# Fitting a minibinder to a SLAP domain-containing protein

The surface covered by the binder on this target, a SLAP domain-containing protein from Bacillaceae, had three parts. A helix presented proline, valine, tryptophan and glutamine side chains. A strand and its adjoining loop formed a basic patch of lysine and arginine, and further strands offered serines, hydrophobic side chains and exposed backbone. All structures and binding effects described here were inferred by computation, not observed in experiments.

Target sequence: MSAIHFHPVWDQQLTEKEKESYIQEAQTLVIPEESFTVSPIMTKYKRNGGLVATVFLHNGFPYPLHLHKLSVRITNQHKETIAQGDFSSSLEINPMSSQPWSFVFSKQMVNLTNADLTYIAIAVSEDV

Starting binder, a helical protein of 64 residues: MKELTMKEILKALKEMKEYFSKVGSEAYEEFQEIVLSGNEDILKKMVELYKKNPKEALKFIEDI

Modelled complex:
């Protein structure tokens, strides 16, 4: 059981078909209770050498989460850092809900180019 | 100074979506990636550049 909500920018920019695709993908997920967790959706390198990572942000708390600054680190199956950076975003995630989000890493934030992106881990923490 | 509201940002992004789709599929893809990252500082800068000169906004998205 996964409720999904779109940030207003996503809601405006996505077609109804694209929104339905995210909704269907979220339905296969379980939101762990009493935790903030992340599920990868898609990760790819940009032509300029940067990297895009799209994820679900899962709020497993019974109250809204307010996020302002996120530290994100992507590692491969050998725990080597592929990319990392800090992102300033004002996000509110509804209780017991998931919200898709993207992180765009500039070239300077990428530690490994052309890494195998098949088995990656994405760690997201809030900087208080 | 006047800051852009979310309503103003959303309106500008709608216009920019059409502009970049006419520039080409690569520019459109870059625009979408940045927009969906939702970084408020980046979005405000991109909108400000677009209002001054759309070509400056294009340079901005190509460099991110």
């Amino acid at each position: 059981m996964s409720a999904i909500h779109f940030h207003p920018v996503w809601d405006q920019q996505l077609t109804e078909k694209e929104k339905e695709s995210y909704i269907q993908e979220a339905q296969t997920l379980v939101i762990p209770e009493e935790s903030f967790t992340v599920s990868p959706i898609m990760t790819k390198y940009k032509r300029n050498g940067g990297l895009v990572a799209t994820v679900f942000l899962h709020n497993g708390f019974p109250y809204p989460l307010h996020l302002h600054k996120l530290s994100v680190r992507i590692t491969n199956q050998h725990k080597e850092t592929i990319a990392q950076g800090d992102f300033s975003s004002s996000l509110e995630i509804n209780p017991m809900s998931s919200q898709p989000w993207s992180f765009v890493f500039s070239k300077q934030m990428v530690n490994l180019t052309n890494a195998d992106l098949t088995y990656i881990a994405i760690a997201v923490s809030e900087d208080v | 100074m006047k800051e852009l509201t979310m309503k103003e940002i959303l309106k500008a992004l709608k216009e920019m979506k059409e502009y970049f789709s006419k520039v080409g599929s690569e520019a459109y893809e870059e625009f979408q990636e940045i927009v969906l990252s939702g970084n408020e500082d980046i979005l405000k800068k991109m909108v400000e550049l677009y209002k001054k000169n759309p070509k400056e906004a294009l340079k901005f998205i190509e460099d991110i």

In the starting model, the binder's first helix lay against target Pro8, Val9, Gln12 and Gln13. Its second helix directed glutamates toward target Lys44, Lys46 and Arg47 and also reached Trp10, Gln13 and Val104. Each mutant was made from, and compared with, the best design so far.

## Glu26Lys and Glu40Arg

Predicted affinity held about level with Glu26Lys and Glu40Arg, so the starting design stayed. Binder Lys26 rested against target Arg47 as the glutamate had, although like charges were now close together. Binder Arg40 gave up a faint contact with target Ser88 and Ser90. A new salt bridge from binder Glu33 to target Lys46 may have offset any repulsion.

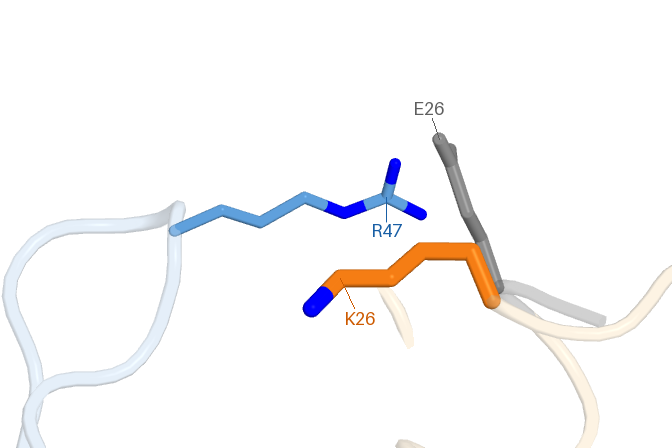
Glu26Lys beside target Arg47, with the old side chain in gray, the new one in orange and the target residue in blue. Throughout, dashed lines are the polar contacts of just the one model drawn; the description keeps to bonds found in a majority of the models.

## Leu13Ala and Glu40Asp

Together, Leu13Ala and Glu40Asp were predicted to boost binding, and both were carried forward. Binder position 13 exchanged packing against target Val9 for a backbone hydrogen bond to target Gln13. Binder Asp40 formed a backbone-to-backbone hydrogen bond with target Ser88, which the glutamate had only grazed. Binder Met6 also met target His7, and binder Phe31 met target Gln13, suggesting that the partners had settled closer together.

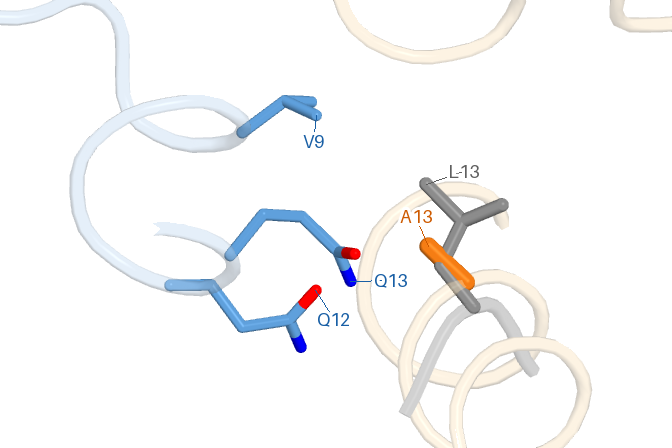
Leu13Ala with target Val9, Gln12 and Gln13.

## Ala13Gln and Glu30Asp

The mutant carrying Ala13Gln and Glu30Asp was favored by the calculation and became the best design so far. Binder Gln13 restored packing against target Val9 and hydrogen-bonded to that residue's backbone and to target Gln13. Glutamine combines a carbon stem with a polar tip, which plausibly suited this mixed surface. Meanwhile, the salt bridge from binder position 30 moved from target Lys46 to Arg47, so either change could have contributed.

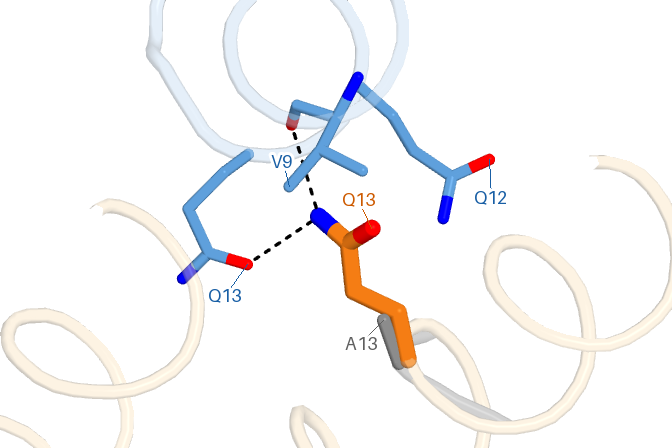
Binder Ala13Gln alongside target Val9, Gln12 and Gln13.

## Lys14Phe and Asn39Leu

Lys14Phe with Asn39Leu was expected to reduce affinity, and the pair was dropped. Binder position 14 only brushed target Gln12 with either side chain. Binder Leu39 packed against target Phe87, which the asparagine had scarcely reached, and binder Leu36 gained a backbone hydrogen bond with target Ser102. However, binder Val35 lost its contact with target Gln13, perhaps because a closer fit on the strands came at the helix's expense.

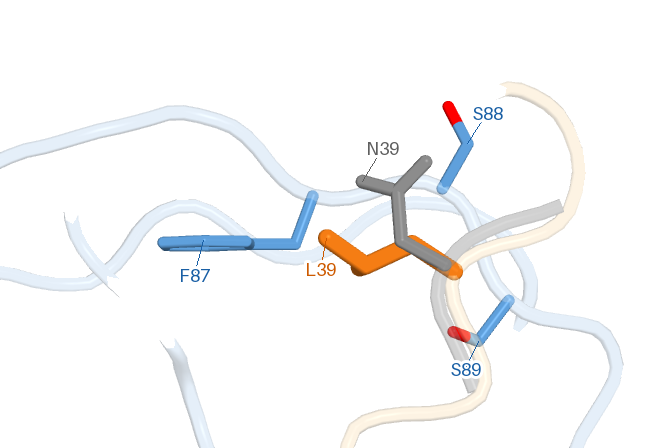
Asn39Leu near target Phe87, Ser88 and Ser89.

## Met6Tyr and Ser37Tyr

With Met6Tyr and Ser37Tyr, predicted affinity fell sharply, and neither was kept. Binder Met6 had lain against target His7 and Pro8, while binder Ser37 had touched target Val104 and made a backbone hydrogen bond to Trp101. The mutant could not be placed reliably on the target. A bulky ring may have crowded either site, but there were no dependable new contacts to show this.

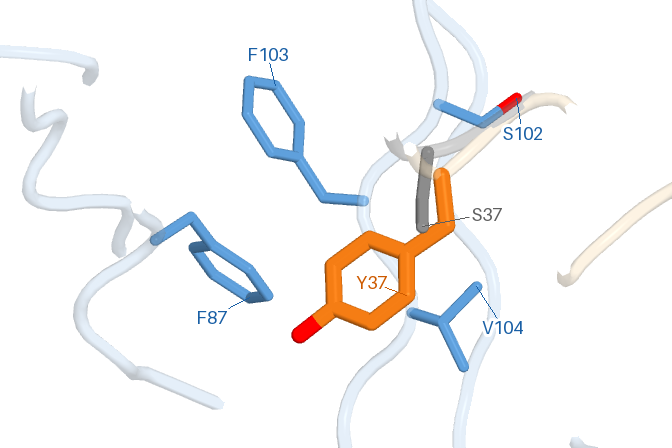
Ser37Tyr with target Phe87, Ser102, Phe103 and Val104.

## Glu26Leu and Leu36Asn

Glu26Leu and Leu36Asn were strongly disfavored by the calculation and were discarded. Binder Leu26 stayed against target Arg47 but could not form the glutamate's salt bridge. Binder Asn36 retained target Trp10 and gained a backbone hydrogen bond with Ser102, yet lost the leucine's packing against target Gln13. Binder Lys17 also let go of that glutamine's backbone. Lost charge pairing and poorer coverage of the target helix were both plausible costs.

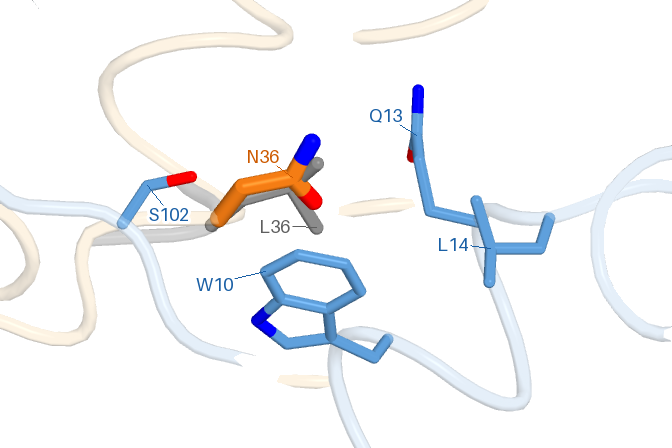
Leu36Asn among target Trp10, Gln13, Leu14 and Ser102.

## Glu26Asp, Phe31Tyr and Val47Ile

The combination of Glu26Asp, Phe31Tyr and Val47Ile was expected to enhance affinity, and all three were retained. Binder Asp26 preserved the glutamate's interactions with target Arg47. Binder Tyr31, with its added hydroxyl, hydrogen-bonded to and packed against target Gln13, which the phenylalanine had only skimmed. Binder position 47 stayed clear of the target. Hydrogen bonds also appeared from binder Gln13 to target Gln12 and from binder Asp40 to target Ser90. The richer polar network probably helped, although no single change was isolated.

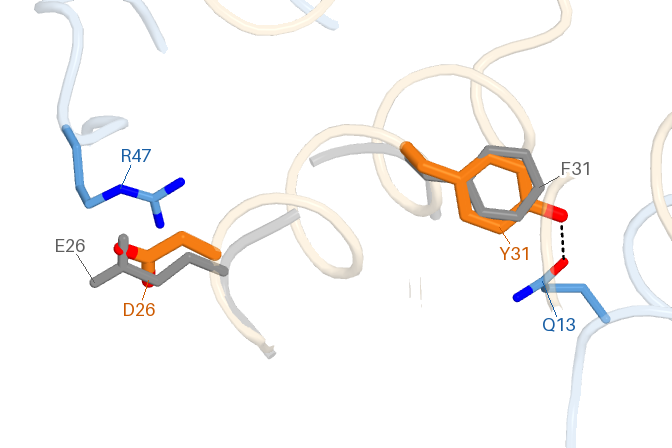
Glu26Asp and Phe31Tyr with target Gln13 and Arg47.

## Tyr31Thr and Glu33Trp

Introducing Tyr31Thr and Glu33Trp was predicted to diminish binding greatly, so the best design so far stood. No trustworthy bound arrangement emerged. Binder Glu33 had formed salt bridges with target Lys44 and Lys46 while resting against Val52, and a large, neutral tryptophan could not supply that charge. Threonine at binder position 31 was probably also too short to reach target Gln13.

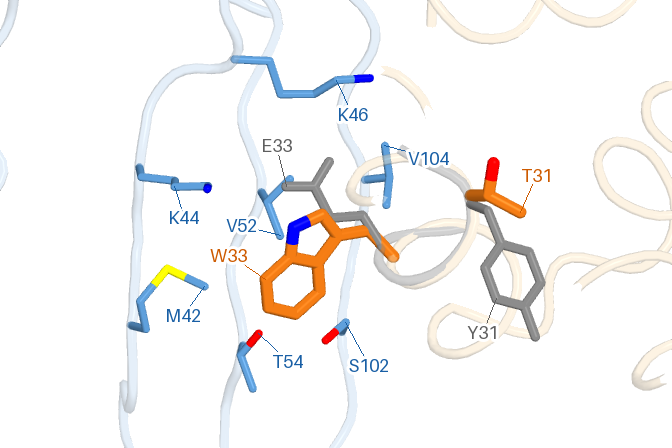
Glu33Trp and Tyr31Thr, with target residues including Lys44, Lys46 and Val52.

## Lys14Leu and Glu62Tyr

After Lys14Leu and Glu62Tyr, predicted affinity fell steeply, and the mutant was set aside. Binder position 14 still packed against target Gln12, and binder position 62 kept its backbone hydrogen bond to target Asn48. The losses lay elsewhere: binder Met6 left target His7 and Pro8, and binder Leu10 also left Pro8. Contacts at the changed positions did not explain this loosening.

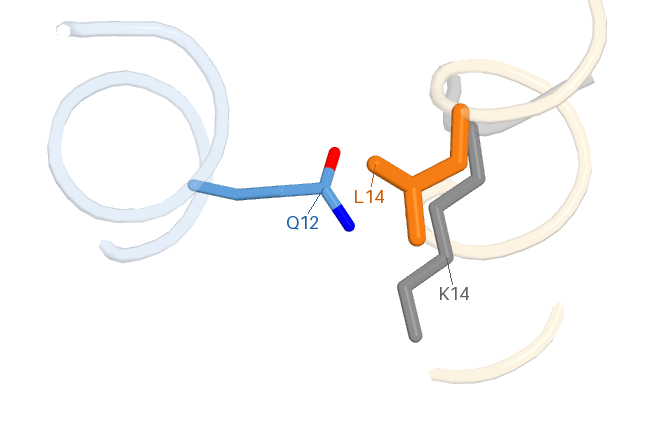
Lys14Leu next to target Gln12.

## Leu10Thr and Ile64Tyr

Leu10Thr paired with Ile64Tyr was expected to reduce affinity substantially and was not adopted. Binder Leu10 had spanned target Pro8, Val9 and Gln12, whereas the shorter threonine reached only Gln12. Binder Met6 lost its packing too. Binder Tyr64 kept the backbone hydrogen bonds to target Lys46 and Asn48 and added contact with Val104, which apparently did not compensate for the uncovered hydrophobic surface on the target helix.

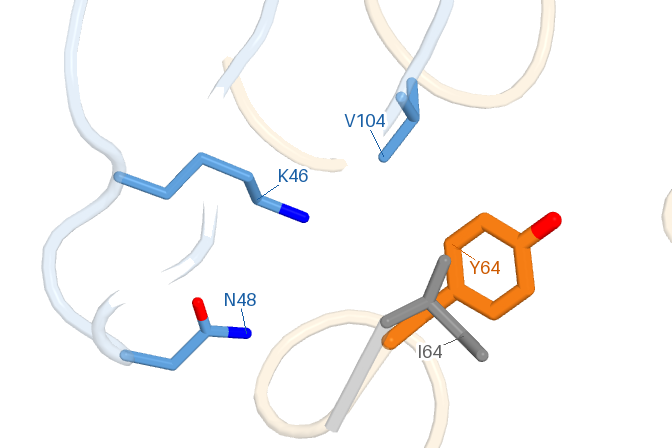
Ile64Tyr with target Lys46, Asn48 and Val104.

## Gln32Met and Asp41Glu

The Gln32Met and Asp41Glu mutant was heavily disfavored by the calculation and went no further. Binder Met32 still lay against target Gln13 but lacked the amide that had hydrogen-bonded to it. Neither acid at binder position 41 made lasting contact. The missing hydrogen bond may have mattered, as may the withdrawal of binder Met6 and Leu10 from target Pro8.

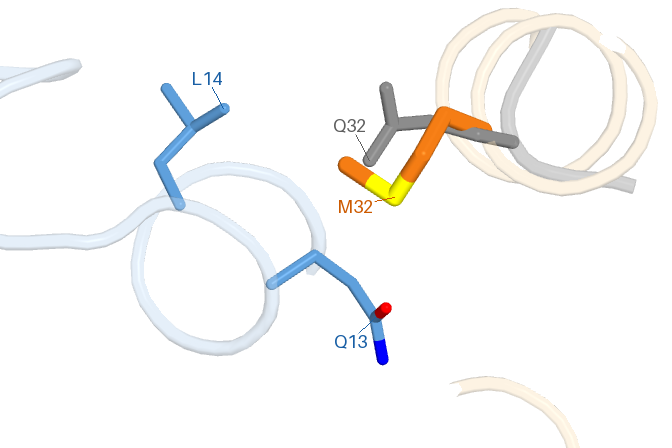
Gln32Met beside target Gln13 and Leu14.

## Lys14Met, Asp63Ser and Ile64Val

Lys14Met, Asp63Ser and Ile64Val were together predicted to diminish binding severely, and none was kept. Binder Met14 still touched target Gln12, binder Ser63 remained at the fringe of target Asn48, and binder Val64 preserved the backbone hydrogen bonds to target Lys46 and Asn48. Only the hydrogen bond from binder Asp40 to target Ser90 disappeared, leaving the size of the effect unexplained.

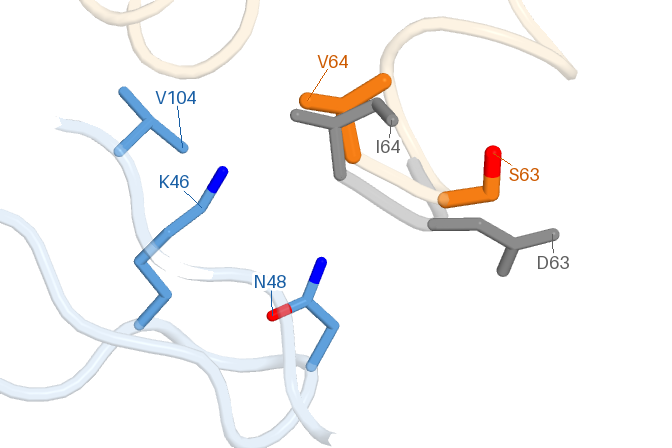
Ile64Val and Asp63Ser near target Lys46, Asn48 and Val104.

## Leu36Met, Ser37Trp and Asp63Glu

With Leu36Met, Ser37Trp and Asp63Glu, predicted affinity fell, and the changes were dropped. Binder Met36 extended its packing to target Leu14, binder Trp37 spread over target Phe87, Phe103 and Val104, and binder Glu63 stayed peripheral. However, position 37 lost its backbone hydrogen bond to target Trp101, and binder Asp40 lost its bonds to target Ser88 and Ser90. The added bulk may have displaced polar contacts that were worth more than the new packing.

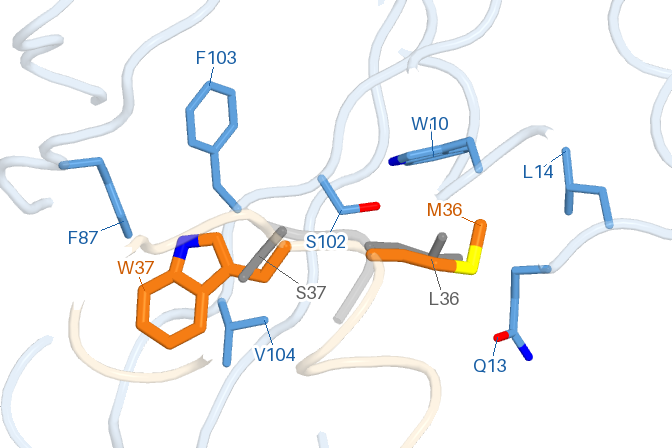
Leu36Met and Ser37Trp amid target residues including Trp10, Leu14, Phe87, Phe103 and Val104.

## Tyr31Asp and Glu33Ser

Combining Tyr31Asp with Glu33Ser was expected to reduce affinity drastically, and both were rejected. The mutant's position on the target was too uncertain for contacts to be read. Presumably aspartate could not replace the ring that had lain against target Gln13, or serine lacked the charge needed opposite target Lys44 and Lys46, or both.

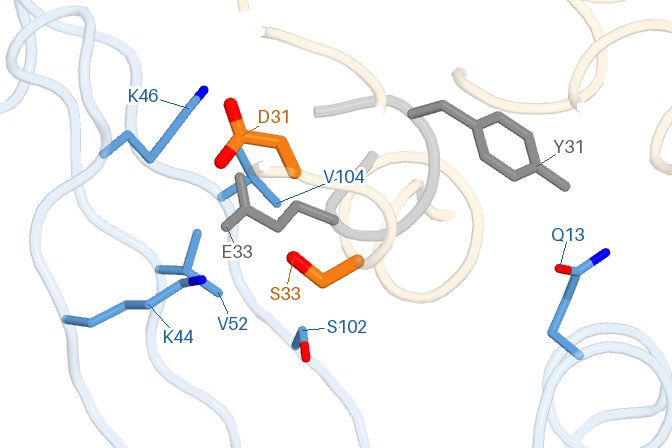
Glu33Ser and Tyr31Asp, with target residues including Gln13, Lys44, Lys46 and Val52.

## Tyr31Met and Asp41Ser

Tyr31Met and Asp41Ser brought a large fall in predicted affinity and were left behind. Unlike the tyrosine, binder Met31 had no stable hold on target Gln13, while binder position 41 remained off the interface. Binder Leu10 lost target Pro8 and Val9, and binder Met6 exchanged target His7 for Val9. The tyrosine may therefore have helped to hold the target helix in place against the binder.

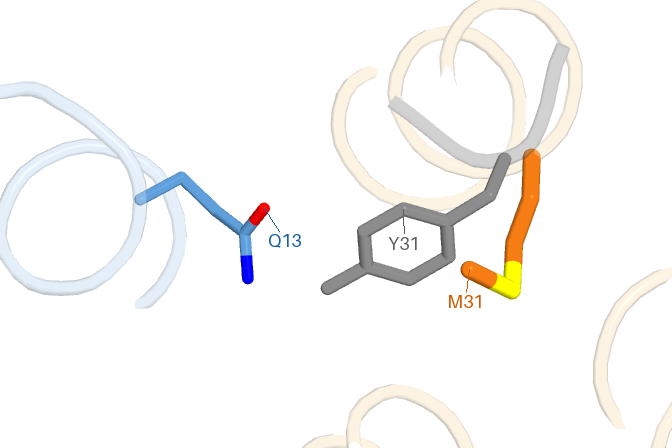
Tyr31Met with target Gln13.

## Asn39Asp, Ile42Val and Ile64Val

Asn39Asp, Ile42Val and Ile64Val left predicted affinity essentially unchanged, and the best design so far remained. Binder position 39 still made only glancing contact around target Phe87 to Ser89, and binder position 42 had no persistent partner. Binder Val64 maintained the backbone hydrogen bonds to target Lys46 and Asn48, which apparently did not require isoleucine's extra carbon.

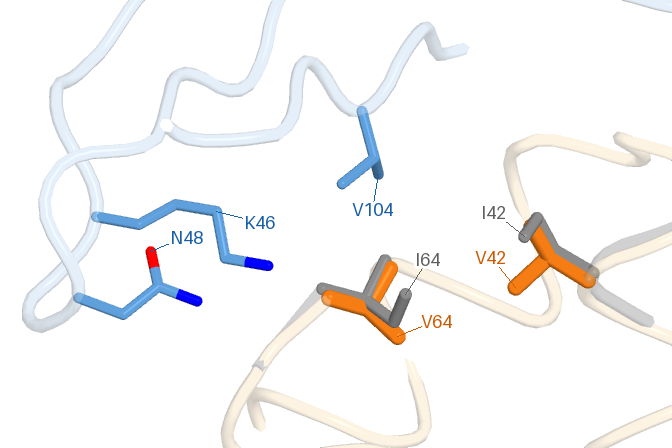
Ile64Val and Ile42Val, shown with target Lys46, Asn48 and Val104.

## Leu10Arg, Asp40Asn and Glu62Tyr

The mutant bearing Leu10Arg, Asp40Asn and Glu62Tyr was predicted to diminish binding greatly and was discarded. Binder Arg10, like the earlier threonine, touched target Gln12 but lost Pro8 and Val9, and binder Met6 again came away. Binder Asn40 released target Ser88 and Ser90, while binder Tyr62 kept the backbone bond to target Asn48. A charged side chain probably suited the proline and valine poorly, though the other changes may have shared the cost.

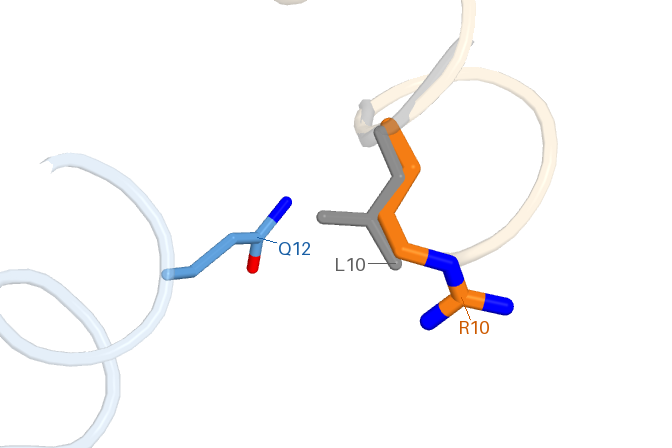
Leu10Arg beside target Gln12, with the old binder superimposed on the new pose.

## Glu33Asp, Glu62Lys and Ile64Val

Glu33Asp, Glu62Lys and Ile64Val were neither favored nor disfavored by the calculation and were not carried forward. Binder Asp33 kept the salt bridge with target Lys44 and the packing against Val52, but no longer paired with Lys46. Binder positions 62 and 64 retained their backbone hydrogen bonds, while binder Asp40 lost its bond to target Ser90. In this combination, a shorter acid at position 33 seemed sufficient.

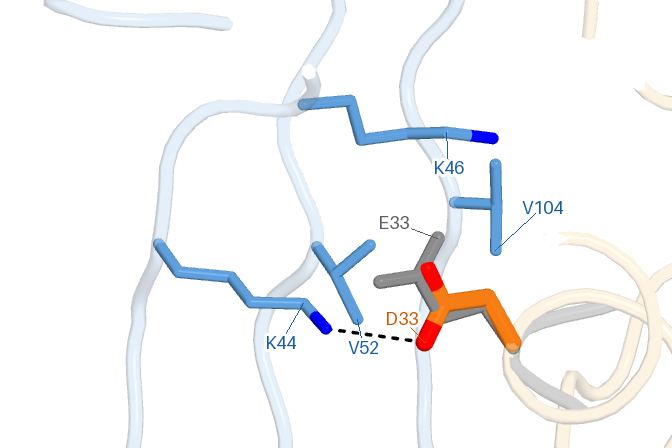
Glu33Asp among target Lys44, Lys46, Val52 and Val104.

## The final design and what the predictions favored

The best design overall was the mutant that introduced Glu26Asp, Phe31Tyr and Val47Ile, having inherited binder Gln13, Asp30 and Asp40. Its predicted affinity was far above that of the starting design, and its interface was modelled with confidence.

Final sequence: MKELTMKEILKAQKEMKEYFSKVGSDAYEDYQEIVLSGNDDILKKMIELYKKNPKEALKFIEDI

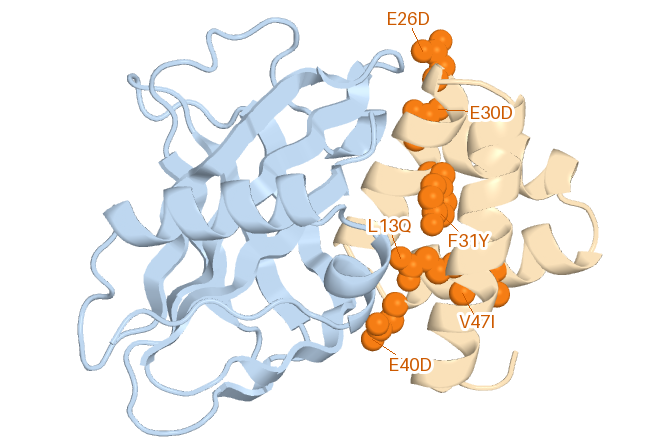
The whole final complex, with the target in pale blue, the binder in pale orange and the side chains that differ from the start as orange spheres.

On the target helix, the predictions favored hydrophobic cover beside a polar network. Binder Met6 and Leu10 covered target His7, Pro8 and Val9. Target Gln13 was enclosed by side chains able to hydrogen-bond, namely binder Gln13, Lys17, Tyr28, Tyr31 and Gln32, with nonpolar Val35 and Leu36 packed alongside.

Opposite target Lys44, Lys46 and Arg47, they favored acids at binder positions 26, 29, 30 and 33, although position 26 tolerated lysine in an early mutant. Along the target strands, compact binder Ser37, Gly38 and Asp40 allowed backbone hydrogen bonding. Binder positions 62 and 64 also made backbone hydrogen bonds and accepted lysine and valine, respectively.

Because the changes came in groups, the warnings for single positions remained inferences. The predictions argued against polar or charged residues at binder position 10, aromatic bulk at 37, tyrosine at 62, losing the acid at 33, and replacing Lys14, Tyr31, Gln32 or Leu36. Overall, they favored preserving the fit around the target helix and the existing hydrogen bonds over adding hydrophobic contact elsewhere.